Editing an antibody Fv against 5-hydroxyisourate hydrolase

The target was 5-hydroxyisourate hydrolase: MSTLSTHILDISTGRPAQGVKIALEREGALVARGVTDDNGRIGELGAGTLAPGRYRLCAEIGEWFAASGRETLYLSAQIDFVIREAAGEHYHLPFLISPGGWSTYRGS

The starting Fv, numbered sequentially along each chain, was: VH: QVQLQESGPGLVKPSQTLSLTCSFSGFSLSTSGNAVGWIRQPSGKGLEWLAHINDNGVTFYNPSLKSRLTISKDTSKNQVSLKITSVTAADTAVYFCAHDVIAYYYFDYWGQGTLVTVSS VL: DIQMTQSTSSLSASVGDRVTITCRASQSIFSFVNWYQQKPGKAVKLLIYYDDKLQSGVPSRFSGSGSGTDYTLTISSLQQEDFATYFCQQAKDGLFTFGQGTKLEIK

Predicted structure:
Amino acid sequence: MSTLSTHILDISTGRPAQGVKIALEREGALVARGVTDDNGRIGELGAGTLAPGRYRLCAEIGEWFAASGRETLYLSAQIDFVIREAAGEHYHLPFLISPGGWSTYRGS
Amino acid sequence: QVQLQESGPGLVKPSQTLSLTCSFSGFSLSTSGNAVGWIRQPSGKGLEWLAHINDNGVTFYNPSLKSRLTISKDTSKNQVSLKITSVTAADTAVYFCAHDVIAYYYFDYWGQGTLVTVSS
Amino acid sequence: DIQMTQSTSSLSASVGDRVTITCRASQSIFSFVNWYQQKPGKAVKLLIYYDDKLQSGVPSRFSGSGSGTDYTLTISSLQQEDFATYFCQQAKDGLFTFGQGTKLEIK
């Protein structure tokens, strides 16, 4: 079973994004949820129970920017990825966010 | 230690403006990630959220009451104010202010509440 | 519009009972439900946040569970001081919504 973590950094301020709601779906069904901590992190989403399959990691960034009074066109940021048949891997999929855009990469 | 206390007029006549003040200590509304919200409770009824204001000045209002509500802060006095215009008997309630950390979306500390009666 | 429904307005129980209070959220994978306790003449107290996380200083006999639309607050062994009204709450887009409350009374 694989594990997943995320980290959300607001690159417009250089600070972590505390309080971002996160959801993880597998094959269209919710499998885990969390809220980023004061370092913008969720250390383990899904508690070491992620089977192989097609996943979507969703971050509700629009609501988060609205709480800080910043306009954005983005309602959410979503990462579609696959977990393959491999022995116990850890996936780190961070979000780099700003009002004008967002990105991700596979960290380690 | 976070503490909040409401103050208000006790009695308000119909059609007038109700003004409430929340005085707090143990946090700041200047640059610290804090918010204050207002919630009311009519006698024998449930809790109804009214509004909240973040330390960055962003405000949110209950959509069903938005046209009658104004929330503001005085950061130097550690106070948040709520005004409700054109009150009726339906606005008779106990009014609470409460603390929230911005984007956490739960009220971790509440005041004791203040009763406001709308009557002629 | 977010809606929170507590279908049971009052519930009778005895000290030592296991009590379950339910709350239905209208929907959303981002619906995180919080639970509050209110006693007459007292400040409202946060018990549970984000579905199942216990607020500091709250006794461990309180627990929360649920996901999707159905959420519960459980008191594993009811104490005299637990007779109160309990509210669920969630928020979306900066808007807060409370359930109508469940009053827990002594049998």

All structures and outcomes here were computed predictions, and none was checked by experiment.

The first variant carried heavy-chain N54M in CDR-H2, where the asparagine had hydrogen-bonded to the backbone of target A67. The predicted effect was strongly negative, and the starting design remained the template, the best design so far. The variant could not be placed on the target with confidence. Methionine is longer and has no amide, so it probably could not replace that short polar link to the target helix.

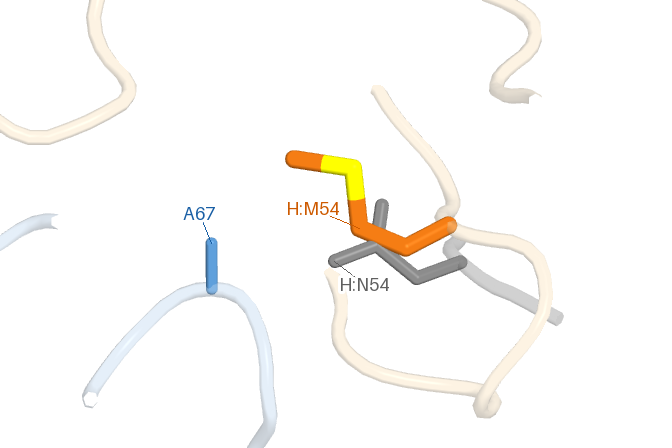
Heavy-chain N54M is shown beside target A67, with the old side chain gray, the new one orange and the target blue. The close-ups each come from a single predicted structure, whose polar contacts are dashed; some don't hold up in repeat predictions, and the text doesn't count them.

Light-chain I29K changed a CDR-L1 residue that lay against target A23 and L30 and hydrogen-bonded through its backbone to target R33. The edit was predicted to improve binding, and the variant became the template. Lysine kept those contacts and added a salt bridge to target E25. Its hydrocarbon stem apparently stood in for isoleucine while its charged tip reached the acid.

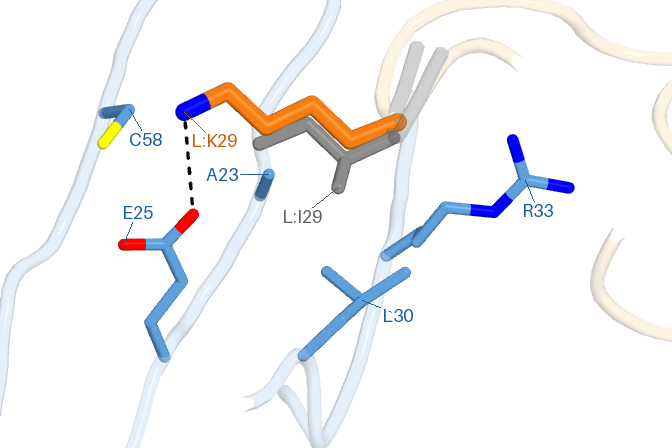
Light-chain I29K is shown with target A23, E25, L30 and R33.

In CDR-H3, heavy-chain Y104K replaced a tyrosine that both rested on and hydrogen-bonded to target Q18. The modelled interaction got stronger, so the edit was carried forward. Lysine still lay along Q18 but exchanged the hydrogen bond for a salt bridge to target D38. Pairing with this loop's negative charge was probably worth more than the ring and its hydroxyl.

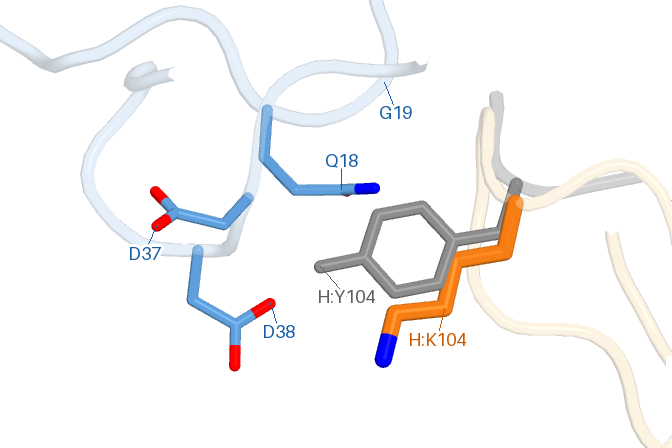
Heavy-chain Y104K appears with target Q18, G19, D37 and D38.

Heavy-chain I102V shortened a CDR-H3 side chain that touched target A67. The predicted effect was neutral, and the template kept isoleucine. Valine reached A67 too, suggesting that the extra carbon contributed little there.

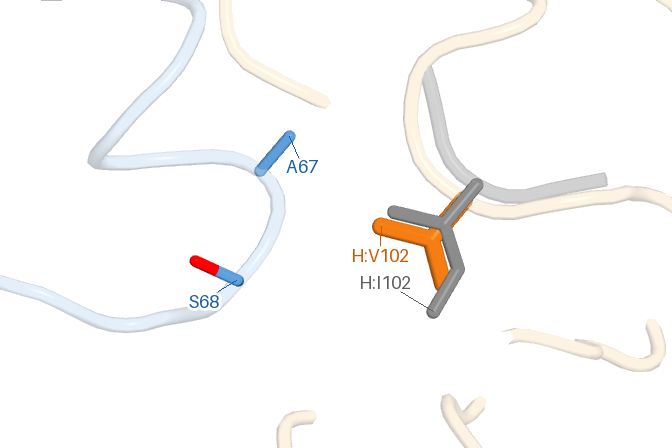
Heavy-chain I102V is drawn next to target A67 and S68.

Light-chain F30V removed a CDR-L1 ring that covered target K21, I22, A23 and E60. This was predicted to destabilize the complex severely, and the edit was dropped. Valine touched A23 and E60 and made a backbone hydrogen bond to target R33, but no longer reached K21 or I22. Packing also disappeared between heavy-chain V58 and target G69, heavy-chain I102 and target A67, and light-chain K29 and target A23. The broad ring may therefore have helped seat the whole Fv.

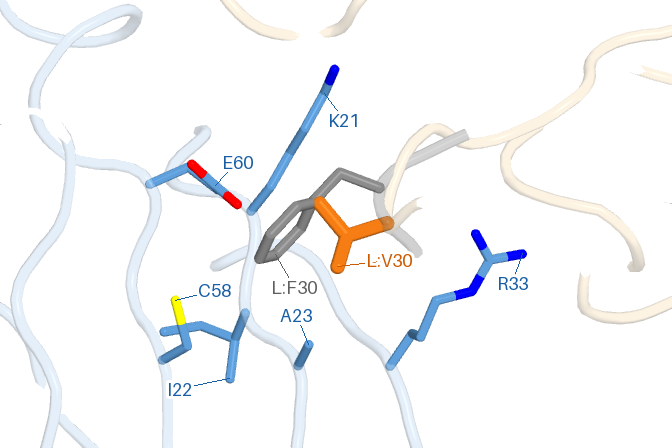
Light-chain F30V is shown among target K21, I22, A23, R33 and E60.

Nearby, light-chain F32V replaced a ring that lay across target K21, R33, G34 and V35. The variant was far inferior by the score, leaving the template unchanged. No reliable binding arrangement emerged, so its contacts could not be read. A small, branched side chain probably could not span these strand residues, especially at glycine, where a flat ring can approach the backbone closely.

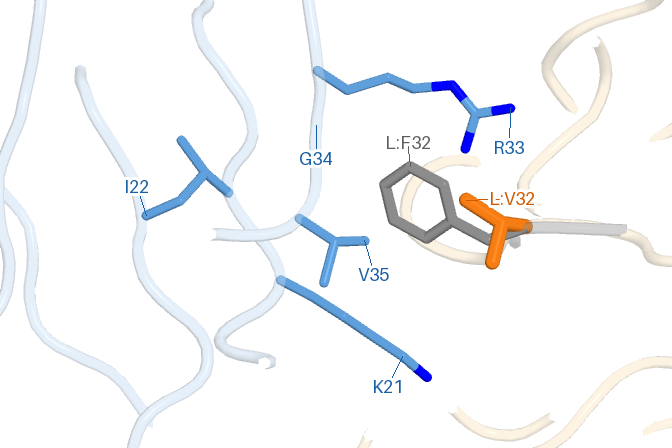
Light-chain F32V is laid onto the template's pose, with target K21, R33, G34 and V35.

The next variant combined heavy-chain N56R with light-chain F30K and Y50N. In the template, N56 in CDR-H2 hydrogen-bonded to the backbone of target S68, F30 covered target K21, I22, A23 and E60, and Y50 in CDR-L2 rested on target V35. Together the edits were predicted to impair binding greatly, and none was kept. The position of the Fv became uncertain. Losing two aromatic surfaces and putting a positive charge near target K21 were plausible causes, but no single edit could be blamed.

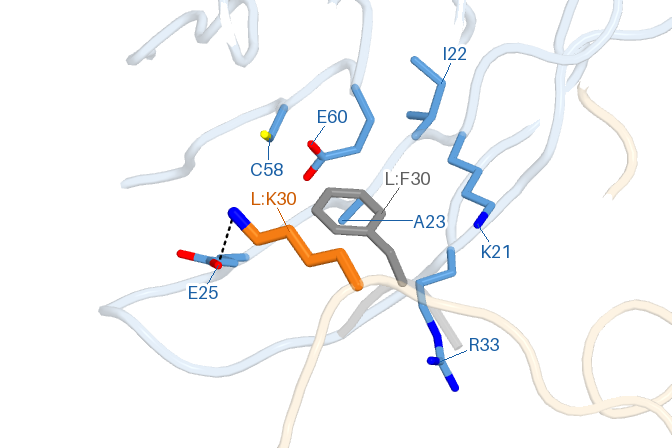
Light-chain F30K appears with target K21, I22, A23, E25 and E60.

Heavy-chain D100T and I102V were then tried with light-chain K92R. D100 in CDR-H3 had no lasting target contact, I102 touched target A67, and K92 in CDR-L3 only grazed target K21, E60 and E63. The combination was predicted to stabilize the complex, and all three edits entered the template. T100 also lacked a lasting contact, while V102 met target A67 and S68. R92 formed salt bridges to both E60 and E63, although it sat near the like charge of K21. Arginine's broad charged group suits neighboring acids and offered the most visible explanation, but its contribution was not isolated.

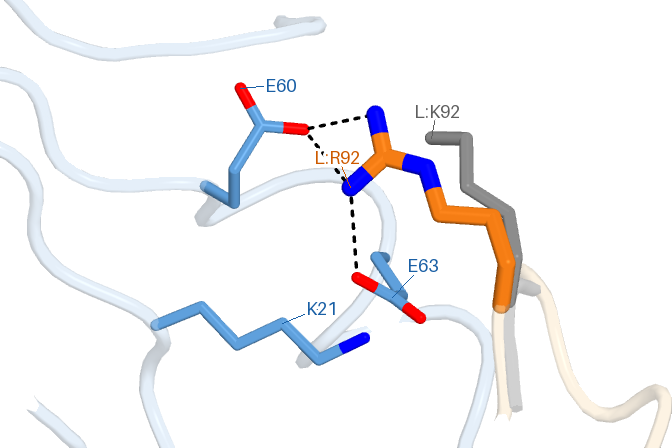
Light-chain K92R is drawn with target K21, E60 and E63.

Another variant joined heavy-chain Y105W to light-chain Y50Q and D51R. Y105 in CDR-H3 lay against target G19 and K21 and hydrogen-bonded to the G19 backbone. In CDR-L2, Y50 touched target V35 and D51 formed a salt bridge with target R33. The modelled interaction got much weaker, and the template stood. With no trustworthy pose, the cause remained open. Reversing the charge facing R33 probably turned attraction into repulsion, though tryptophan's bulk or the loss of either tyrosine could also have mattered.

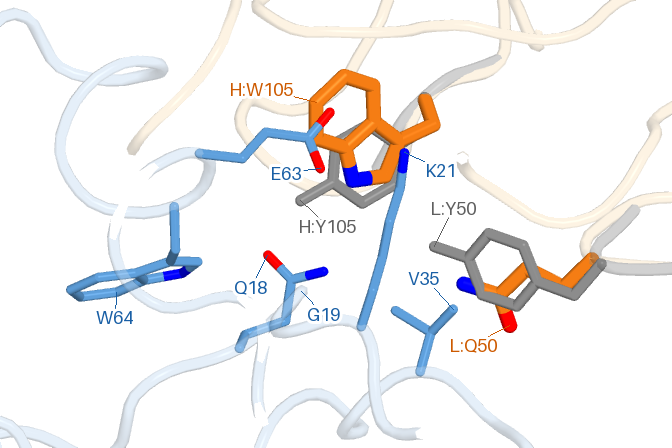
Heavy-chain Y105W and light-chain Y50Q are laid onto the template's pose, with target G19, K21, V35 and E63.

Heavy-chain V101E came together with light-chain F30Y and R92K. V101 in CDR-H3 had only brushed target Q18, F30 covered its patch around target A23, and R92 paired with target E60 and E63. By the score the variant was about level with the template, and it was not adopted. E101 made no persistent contact, Y30 kept the ring's packing and added a hydrogen bond to E60, and K92 lost both salt bridges. Elsewhere, heavy-chain V102 gained a backbone hydrogen bond to target Q18, while heavy-chain K104 lost its bridge to target D38. Gains may have offset losses, or the arginine may have mattered less than its contacts implied.

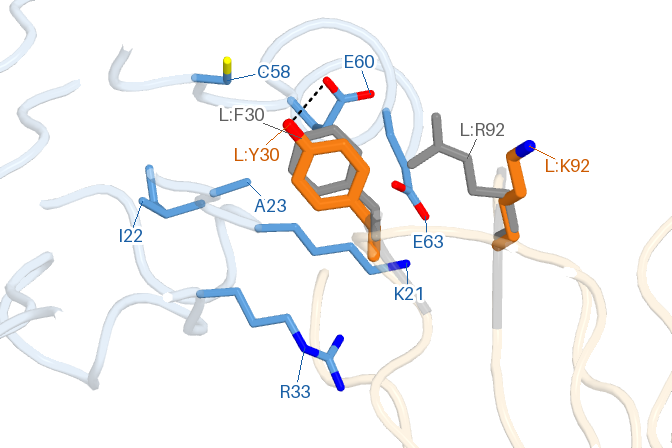
Light-chain F30Y and R92K are shown with target K21, A23, E60 and E63.

Heavy-chain V58S put a small polar residue in CDR-H2 where valine had rested on target G69. Predicted binding hardly changed, and valine stayed. Serine made only glancing contact with target S68 and G69, while heavy-chain F60 gained packing against target A66. Either the valine contact was minor or the new one made up for it.

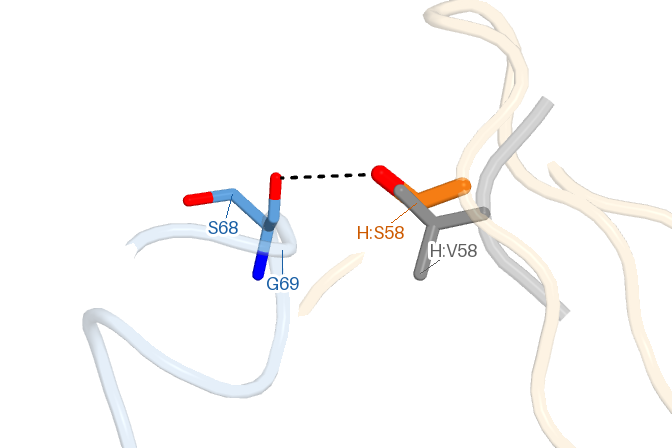
Heavy-chain V58S is drawn beside target S68 and G69.

Heavy-chain V58P replaced the same valine, next to target G69, with proline. The predicted effect was again neutral, and the template was retained. Proline preserved the G69 contact, and the loop seemed to accept its constrained backbone. Taken with serine, this suggested a tolerant position.

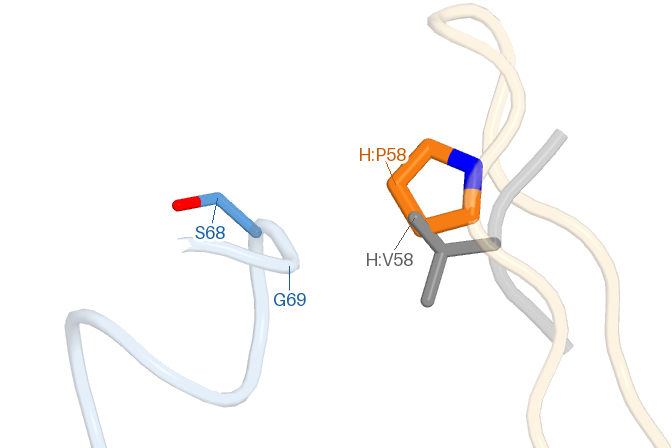
Heavy-chain V58P appears beside target S68 and G69.

Light-chain F30Y was next tried alone, adding a hydroxyl to the ring over target K21, I22, A23 and E60. The modelled interaction stayed about as strong, so phenylalanine remained. Tyrosine touched K21, A23 and E60, this time without the I22 contact or the hydrogen bond to E60. Compared with valine at this position, the result suggested that the ring mattered and the hydroxyl was optional.

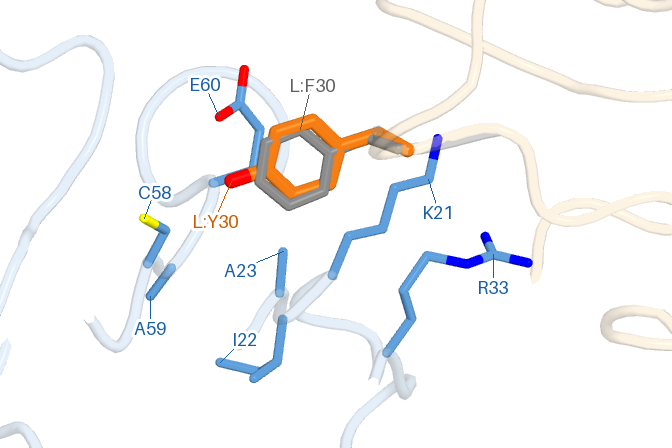
Light-chain F30Y is shown among target K21, I22, A23 and E60.

Heavy-chain V102I restored the original residue where valine touched target A67 and S68. The variant was neither superior nor inferior by the score, and the template kept valine. Isoleucine made the same contacts. Since the exchange was neutral in both directions, the earlier three-edit gain more likely came from light-chain K92R, heavy-chain D100T or both.

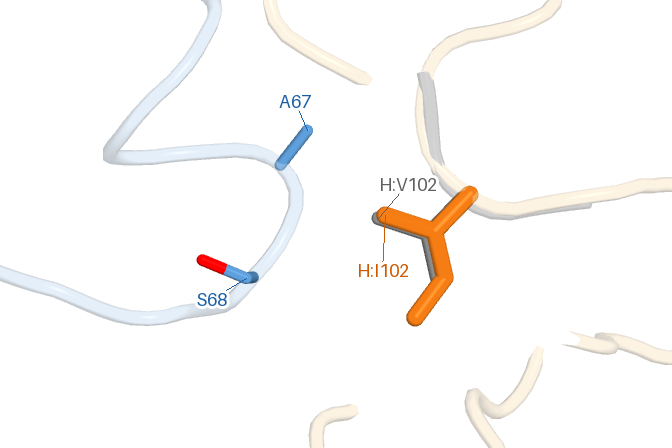
Heavy-chain V102I is drawn with target A67 and S68.

Light-chain K29S, Y50M and A91D were applied together. In the template, K29 lay against target A23 and C58, paired with target E25 and made a backbone hydrogen bond to target R33. Y50 touched target V35, and the backbone of A91 in CDR-L3 hydrogen-bonded to target K21. The predicted effect was strongly negative, and the variant was discarded. S29 merely skimmed R33, while M50 still reached V35. D91 formed a salt bridge to K21 but sat near the like charge of target E63.

Light-chain F30 gained contact with target C58, and light-chain S31 a hydrogen bond to target K21. However, heavy-chain N56, V58 and V102 lost their contacts with target S68, G69 and A67, respectively. Losing the lysine's contacts and crowding two acids may have shifted the Fv, though the edits' effects could not be separated.

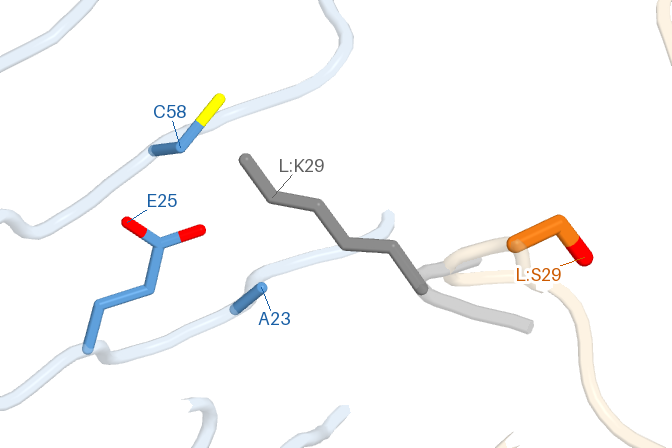
Light-chain K29S appears with target A23, E25 and C58.

The best design overall carried heavy-chain D100T, I102V and Y104K with light-chain I29K and K92R. It was far superior to the start by the score, and its interface was predicted with confidence.

Its sequence was: VH: QVQLQESGPGLVKPSQTLSLTCSFSGFSLSTSGNAVGWIRQPSGKGLEWLAHINDNGVTFYNPSLKSRLTISKDTSKNQVSLKITSVTAADTAVYFCAHTVVAKYYFDYWGQGTLVTVSS VL: DIQMTQSTSSLSASVGDRVTITCRASQSKFSFVNWYQQKPGKAVKLLIYYDDKLQSGVPSRFSGSGSGTDYTLTISSLQQEDFATYFCQQARDGLFTFGQGTKLEIK

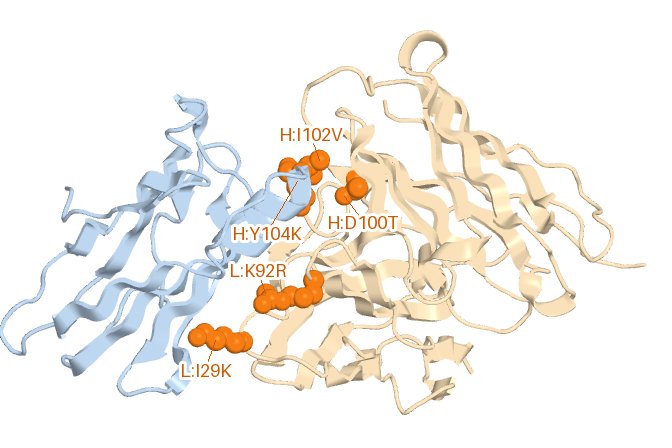
The whole final complex is shown with the target pale blue, the binder pale orange and the side chains that differ from the start as orange spheres.

Against this target, the predictions favored aromatic rings at light-chain 30 and 32, lying over the strands that carry target K21 to A23 and R33 to V35. Phenylalanine or tyrosine served at 30. They also favored asparagine at heavy-chain 54, bonded to the backbone of target A67. Around these contacts they favored long, positive side chains reaching target acids: lysine at light-chain 29 for E25, lysine at heavy-chain 104 for D38 and, less certainly, arginine at light-chain 92 for E60 and E63. Heavy-chain 58 accepted valine, serine or proline, and heavy-chain 102 valine or isoleucine.

The predictions disfavored shrinking either CDR-L1 ring to valine or putting methionine at heavy-chain 54. Heavy-chain N56 and Y105 and light-chain Y50, D51 and A91 were changed only in groups, all predicted to impair binding greatly. The cautious reading was to keep those residues, and to avoid a positive charge at light-chain 51 facing target R33 or an added acid at light-chain 91 beside target E63.